Designing a minibinder against a DNA methyltransferase domain: interface notes

The target is a DNA methyltransferase, an enzyme that adds methyl groups to DNA; the 70 residues used here may be only one domain of it. The binder is a 91-residue helical minibinder. Every structure and every effect on binding below is a computer prediction, and none has been measured.

Target sequence: MKYLAANFGKKLREIRKVKGVSQDKLALIADIDRSYVGRIERGEVNITLEKVYKLADALECDVTELLPLT
Starting binder sequence: SKSKKEKEAKALLLFLIELYESGDDEKKDKKEKREEADKLFKDLLKTLYKKGFDIEIFKKALEELYKEGKISEALFKKVNKILSEVEAENS

Modelled complex:
């Protein structure tokens, strides 16, 4: 599953940067550990559905925008 | 090509199942985590269906994952039931 975890992380980073949100700010809004956001973006950790929804909520985007759909 | 779309659907479904099965909230007991994960998983599949994702391709991909030994029989039956429920509730 590493390929899609890495693609998820890249998508998260792209949207976060487009929204002008730092990793620290995203972690604060989503209530996720600061270092964990960076690891998620690099595809280094398993993520849960709960965290995917929290990240989408914090970035004010649809949850499917974070999925590696193509 | 059709083969590429089927492979991509299988990879996406496996990724979604892995998200579904992961646990990360140590304050919640196992039953509570499972119930929340079930709700979120079904909601995500509903969202994908409403966005035009082909449930039939996902069902085929699920069968292939089971035949390849990537998911248990119990998980196969559970996810297949959820896919059918999403299709019926939104048709």

The target site is mostly greasy. Its helices supply Y3, L4, A5, F8, L49, V52, Y53, V63 and T64, and its loops add M1, N46, I47, T48, L67, P68, L69 and T70. Charge is sparse: E50, K51 and D62. In the starting model, the binder's helix 1 covers the leucines and M1, the loop after it runs past T48 and target K51, and helix 2 lies along L49, Y53 and V63. Each mutant below is compared with the baseline, meaning the best design so far.

1. The first mutant carries L12Y, in helix 1. The edit is predicted to render the binder less potent at binding the target, so the baseline stays. L12 rests against target L69; Y12 reaches L67, P68 and L69. Elsewhere, Y20 loses L49, L40 loses E50, and binder K51 loses its salt bridge with D62. The larger ring may gain local contact at the expense of the rest of the interface.

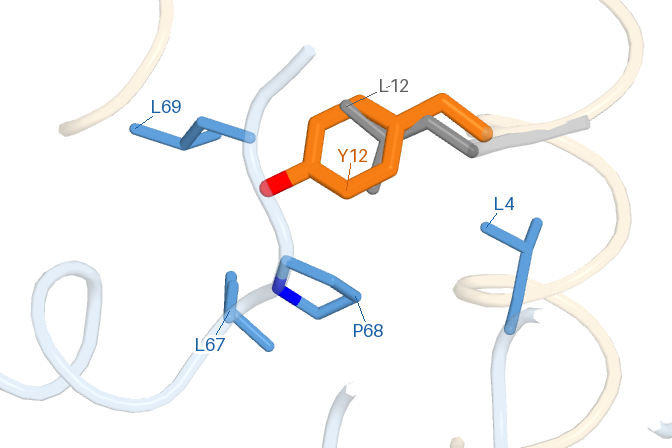
Close-up of L12Y, with the old side chain gray, the new one orange and target residues L4, L67, P68 and L69 blue. Throughout, dashed lines are the polar contacts of just the one model drawn; the description keeps to bonds found in a majority of the models.

2. This mutant combines L14D in helix 1, G23Q in the following loop and A88V in helix 4. For binding to the target, the set is predicted to be beneficial, and it becomes the baseline. L14 covers target M1, while D14 makes only slight contact with K2. Residue 23 stays at the fringe of T48, and residue 88 touches nothing steadily. The backbone of L40 gains an H-bond to Y53. An acid near target K2 is plausibly favorable, but the three edits are not separated.

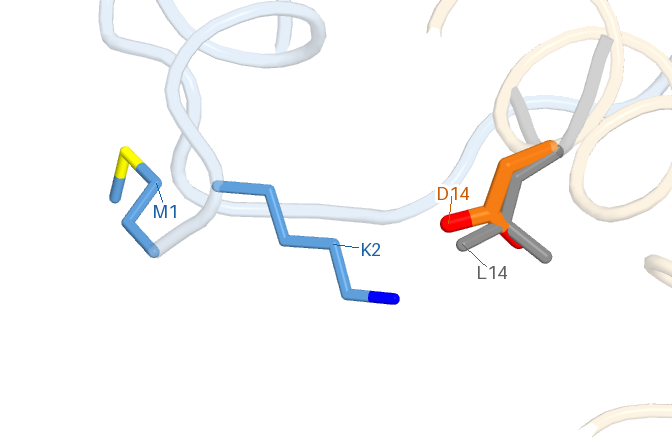
Close-up of L14D, with target residues M1 and K2.

3. This mutant has E8I and L16G in helix 1 and D24P in the loop. Together they are expected to lower affinity for the target by a large margin; the baseline stays. Before the edits, E8 grazes T70, L16 sits against L67, and D24 pairs with target K51 beside T48, though near the like-charged E50. The mutant yields no trustworthy placement, so its new contacts cannot be read. Proline cannot supply the charge that D24 offers target K51, which may be part of the loss.

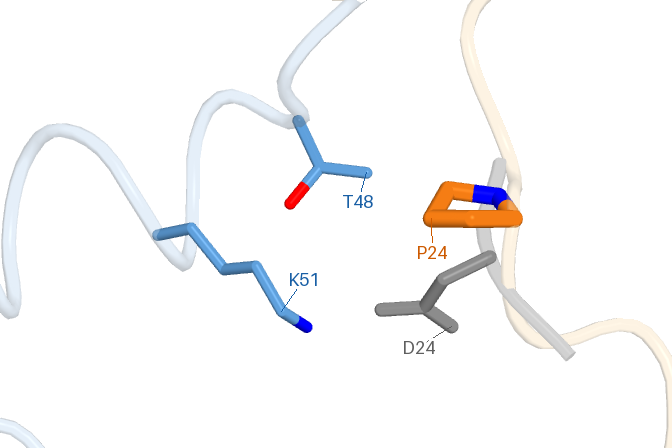
Close-up of D24P, laid onto the earlier design's pose, with target residues T48 and K51.

4. The next mutant is E18F, in helix 1. By prediction, the binder with E18F matches the baseline, which is kept. E18 only grazes K2 and N46, whereas F18 settles against M1, L4, A5 and N46. In exchange, L19 loses I47, S22 loses T48, and the L40 backbone loses its H-bond to Y53. The new aromatic contacts may simply be offset by these losses.

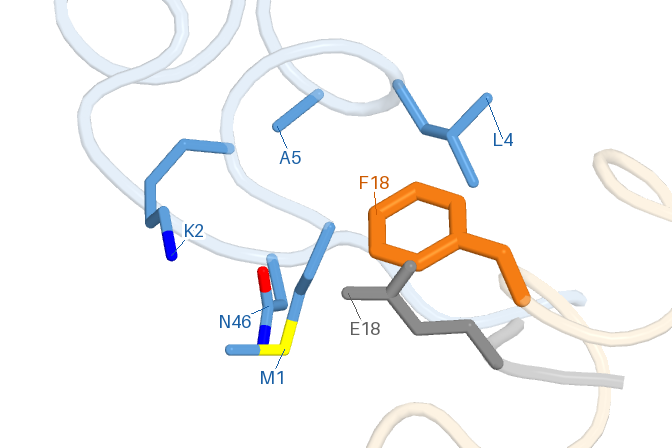
Close-up of E18F, with target residues M1, K2, L4, A5 and N46.

5. Here L12W in helix 1 joins D43Y, L44F and K51L in helix 2. My guess, following the model, is that the set weakens binding severely; the baseline stays. Beforehand, L12 touches L69, D43 lies at the edge of Y53, L44 fills space by V63 with its backbone H-bonded to Y53, and binder K51 pairs with D62 and lies against T64. The mutant has no dependable pose, so the contacts cannot say which edit matters.

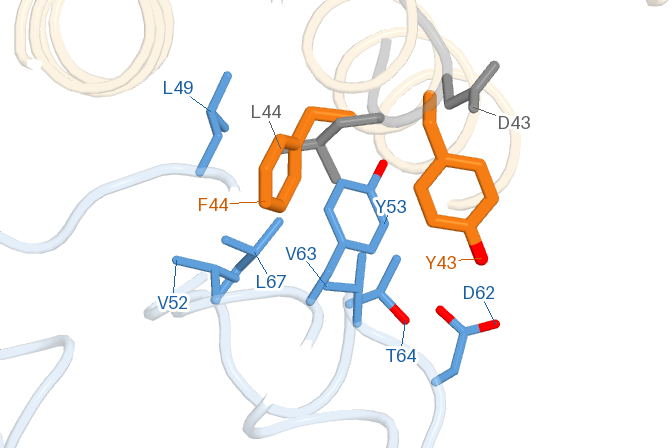
Close-up of L44F and D43Y, with target residues L49, V52, Y53, D62, V63, T64 and L67.

6. This mutant is T47R, in helix 2. The edit is predicted to render the binder more potent at binding the target, and it enters the baseline. T47 rests on T64; R47 forms a salt bridge with D62 and lies against V63. Binder K51 gives up its own bridge to D62, L19 gains a backbone-to-backbone H-bond with L49, and D43 now meets Y53. Arginine's positive charge is a natural match for the acidic D62.

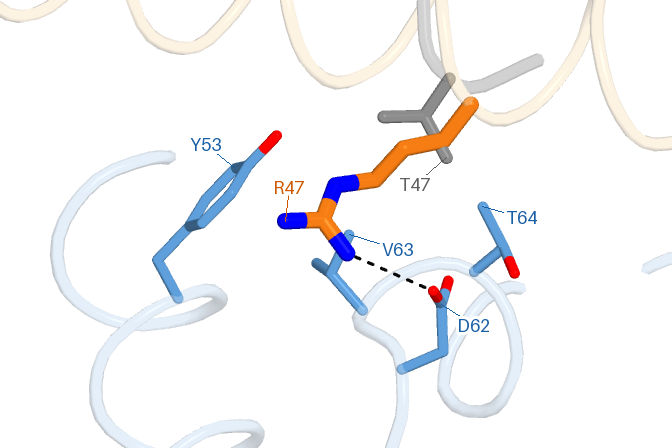
Close-up of T47R, with target residues Y53, D62, V63 and T64.

7. This mutant carries D14N, D24E, L40F and L44M. For binding to the target, the combination is predicted to be strongly detrimental, and the baseline stays. N14 and E24 have no steady contacts, so the D24 salt bridge with target K51 disappears. F40 trades E50 for V52 and loses the backbone H-bond to Y53; M44 loses that H-bond too, along with L67. The whole pose shifts, and with it goes L19's backbone H-bond to L49. Lost polar anchoring may contribute, but no single edit can be blamed.

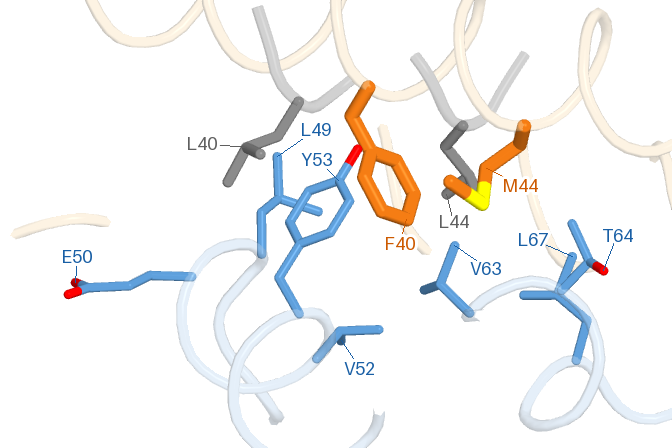
Close-up of L44M and L40F, with target residues L49, E50, V52, Y53, V63, T64 and L67.

8. This mutant pairs L19A in helix 1 with S22A in the loop. Together they are expected to raise affinity for the target, and they join the baseline. L19 spans I47, L49 and V52; A19 keeps only L49, including the backbone H-bond. A22 holds T48 and adds N46. E8 now reaches L69 and L44 reaches Y53, while L12 loses L69. The smaller alanine may allow a closer fit, though the two edits are not separated.

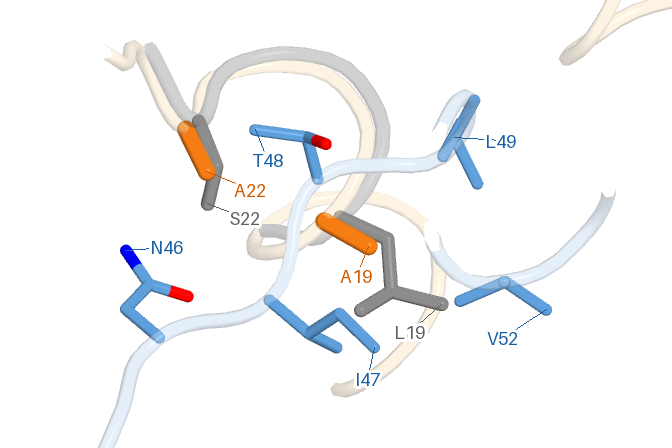
Close-up of L19A and S22A, with target residues N46, I47, T48, L49 and V52.

9. L12Y is tried again, alone, on the current baseline. The binder with this edit is predicted to underperform the baseline, which stays. L12 now lies against L67, and Y12 adds L69. F15 swaps L4 for V52, and E18 picks up L4. The contact changes are mostly gains and do not explain the result.

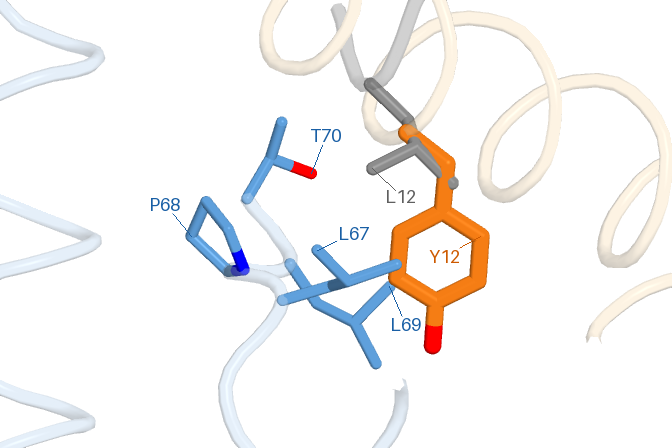
Close-up of L12Y, with target residues L67, P68, L69 and T70.

10. This mutant combines A11S, L12Y and E18F in helix 1 with E35K in helix 2. My guess, from the predictions, is that the set strengthens binding; it becomes the baseline. A11 merely grazes L4 and L69, whereas the S11 side chain H-bonds to the backbones of P68 and T70 and sits on L69. Y12 spans L67 and L69, F18 exchanges M1 for L4, A5 and N46, and K35 touches nothing steadily. Serine's new polar contacts may help, but the benefit belongs to the group.

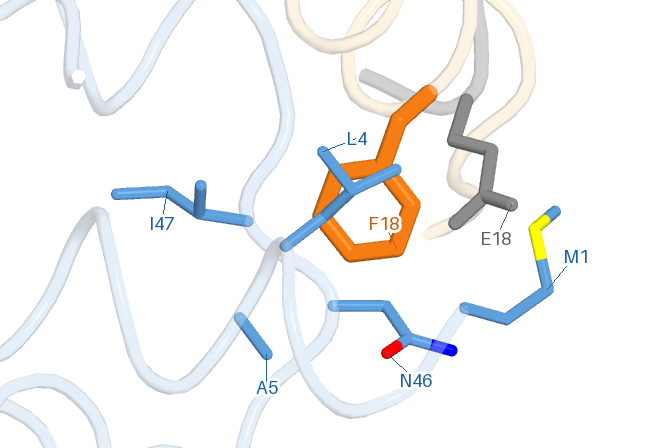
Close-up of E18F, with target residues M1, L4, A5, N46 and I47.

11. This mutant has F18Y, L40Y, L44F and K51Y. The set is predicted to render the binder far less potent at binding the target; the baseline stays. Y18 keeps F18's contacts, adds M1 and I47, and H-bonds to N46 and the backbone of I47. Y40 and F44 keep their partners, and Y51 H-bonds to D62 while still touching T64. Only S11's contact with L69 is lost. On paper this interface looks richer, so the contacts do not explain the drop.

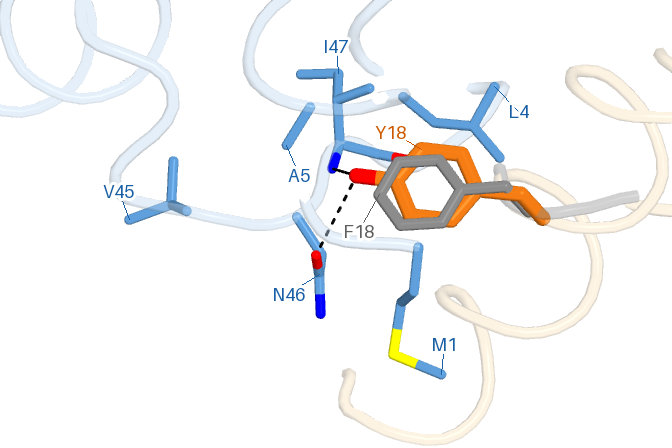
Close-up of F18Y, with target residues M1, L4, A5, V45, N46 and I47.

12. This mutant carries D14M, F18H, Y20M and L44F. For binding to the target, the set is predicted to be detrimental, and the baseline stays. D14 H-bonds to Y3 and touches L4; M14 keeps only L4. H18 gives up L4, A5 and N46 for M1, M20 scarcely meets L49, and F44 preserves L44's contacts. S11 loses both H-bonds and L69. Methionine cannot replace the aspartate's H-bond, one plausible cost among several.

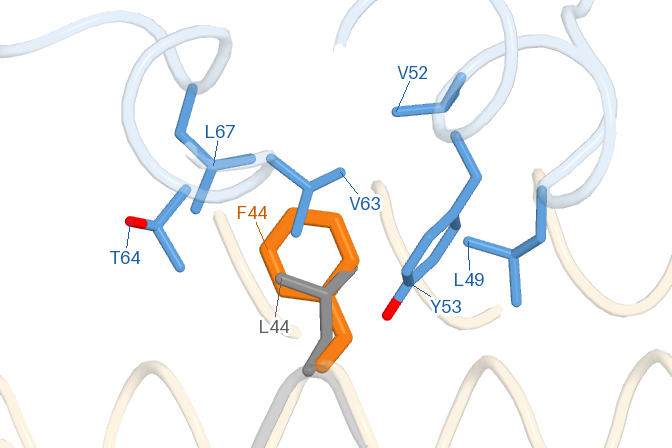
Close-up of L44F, with target residues L49, V52, Y53, V63, T64 and L67.

13. This mutant joins F15W in helix 1 to K51S in helix 2. The pair is expected to lower affinity for the target, so the baseline stays. F15 nestles among F8, I47, V52, L67 and P68; W15 loses I47 and gains L4. S51 drops binder K51's contact with T64. S11 loses its H-bond to P68, and A19 its backbone H-bond to L49. The bulkier tryptophan may disturb its neighbors, but K51S is not isolated.

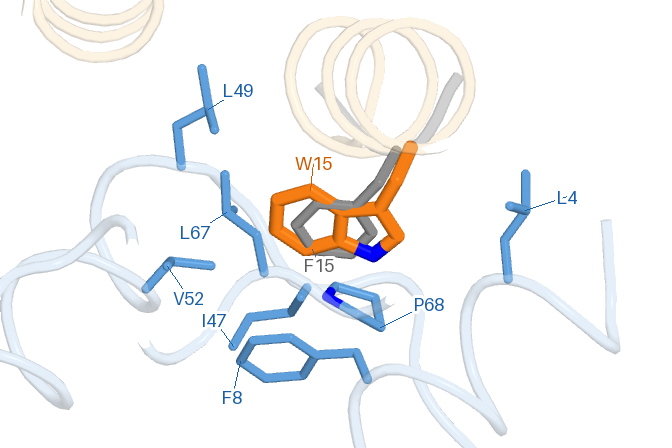
Close-up of F15W, with target residues L4, F8, I47, L49, V52, L67 and P68.

14. This mutant has F15L and F18Y in helix 1 and F41D in helix 2. It is predicted to underperform the baseline by a wide margin, and the baseline stays. In the baseline, F15 fills the F8, I47, V52, L67 and P68 pocket, F18 covers L4, A5 and N46, and F41 meets L49. No reliable pose emerges for the mutant. A charged aspartate facing greasy L49 is a likely liability, though the edits came together.

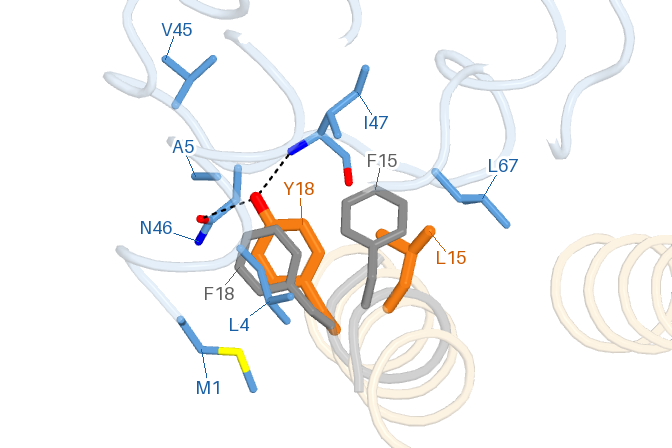
Close-up of F18Y and F15L, with target residues M1, L4, A5, V45, N46, I47 and L67.

15. This mutant carries K7Q in helix 1, Y66F in helix 3 and S84N in helix 4. My guess, in line with the model, is that the set leaves binding unchanged; the baseline is kept. None of the three positions has a steady target contact before or after, which fits the flat result.

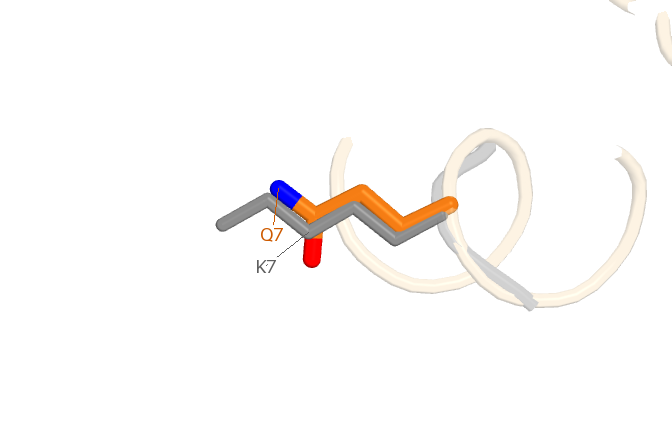
Close-up of K7Q, with no target residue close enough to be drawn.

16. This mutant combines D14S, F15L and L44F. The set is predicted to render the binder far less potent at binding the target; the baseline stays. S14 loses the H-bond to Y3 and nearly all contact with L4. L15 keeps L67 and P68 and gains L4, but gives up F8, I47 and V52. F44 holds every contact of L44. S11 again loses its H-bonds and L69. Leucine's smaller side chain may leave the F15 pocket underfilled.

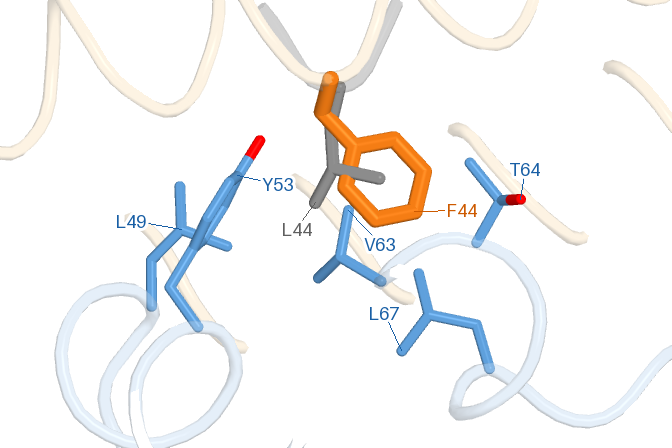
Close-up of L44F, with target residues L49, Y53, V63, T64 and L67.

17. This mutant pairs L16I in helix 1 with D25E in the loop. For binding to the target, the pair is predicted to be neutral, and the baseline is kept. L16 grazes L49 and L67, while I16 sits more firmly on L67; residue 25 has no steady contact either way. F18 gains M1, but D24 loses T48, F41 loses L49 and L44 loses Y53. Both swaps preserve chemical character, consistent with little change.

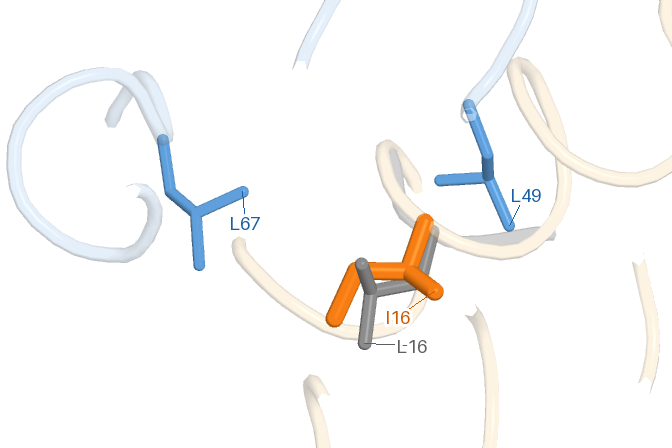
Close-up of L16I, with target residues L49 and L67.

18. The next mutant is K46I, in helix 2. The edit is expected to leave affinity for the target intact, and the baseline is kept. Neither side chain has a steady target contact. A19 loses its backbone H-bond to L49, while D24 loses T48 and its unfavorable closeness to E50. A position facing away from the target plausibly has little say.

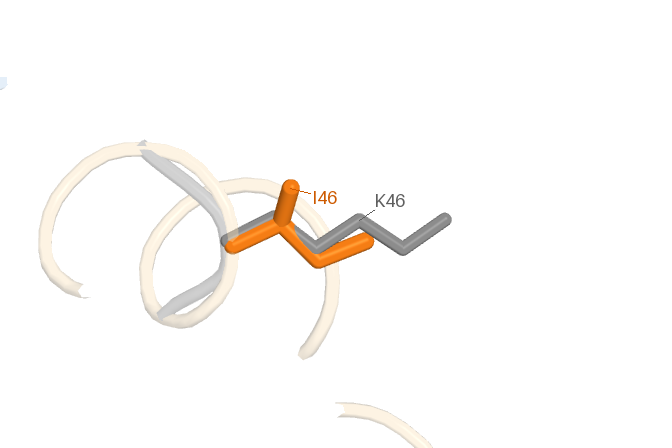
Close-up of K46I, with no target residue close enough to be drawn.

19. This mutant is A37W, in helix 2. The binder with this edit is predicted to underperform the baseline, which stays. A37 only skims L49, and W37 presses against it fully. A19 loses its backbone H-bond to L49, and D24 moves away from E50. The large ring may crowd this edge of the interface.

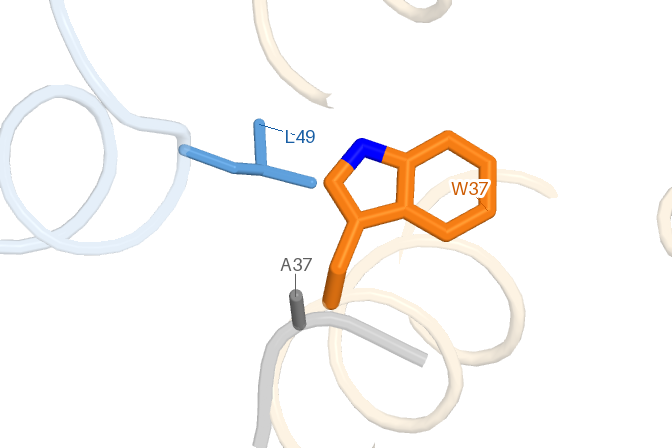
Close-up of A37W, with target residue L49.

The best design overall is the mutant with A11S, L12Y, E18F and E35K, built on the earlier gains. It is predicted to bind far better than the starting design.

Final binder sequence: SKSKKEKEAKSYLDFLIFAYEAQDDEKKDKKEKRKEADKLFKDLLKRLYKKGFDIEIFKKALEELYKEGKISEALFKKVNKILSEVEVENS

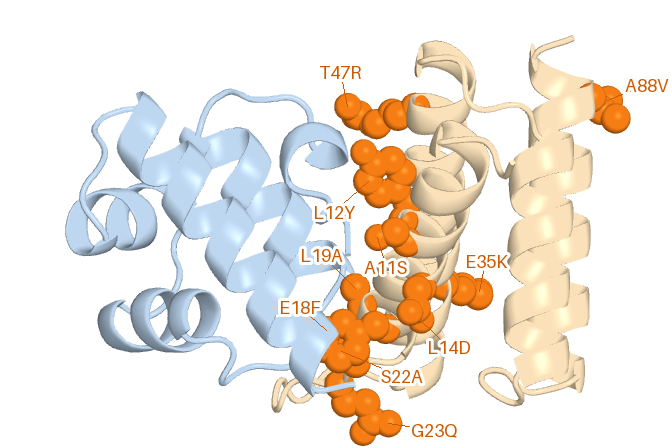
The whole final complex, with the target pale blue, the binder pale orange and the side chains that differ from the start shown as orange spheres.

What this target wants from a binder

The predictions favor a greasy core with a few well-placed polar contacts. In helix 1, keep phenylalanine at 15 for the F8, V52 and L67 pocket; leucine and tryptophan appear only in losing sets. Phenylalanine at 18 suits L4 and A5, though alone it is neutral, and tyrosine and histidine fare poorly only in company. Aspartate at 14 can reach Y3, and serine at 11 the backbones of P68 and T70. Tyrosine at 12 is context-dependent: it loses alone twice, yet belongs to the best design. Small alanines at 19 and 22 are favored as a pair.

In helix 2, arginine at 47 is the clearest single lesson: it answers D62 and wins alone. Leucines at 40 and 44 serve L49, Y53 and V63; their larger or more flexible replacements occur only in losing groups, so the blame is unproven. The same doubt covers replacing K51 in the binder, or D24, which pairs with K51 in the target.

Avoid tryptophan at 37, which loses alone, and be wary of a charge at 41, facing L49. Positions without target contact, such as 46, seem tolerant. Above all, do not simply count contacts: several mutants gain them and are still predicted to bind worse.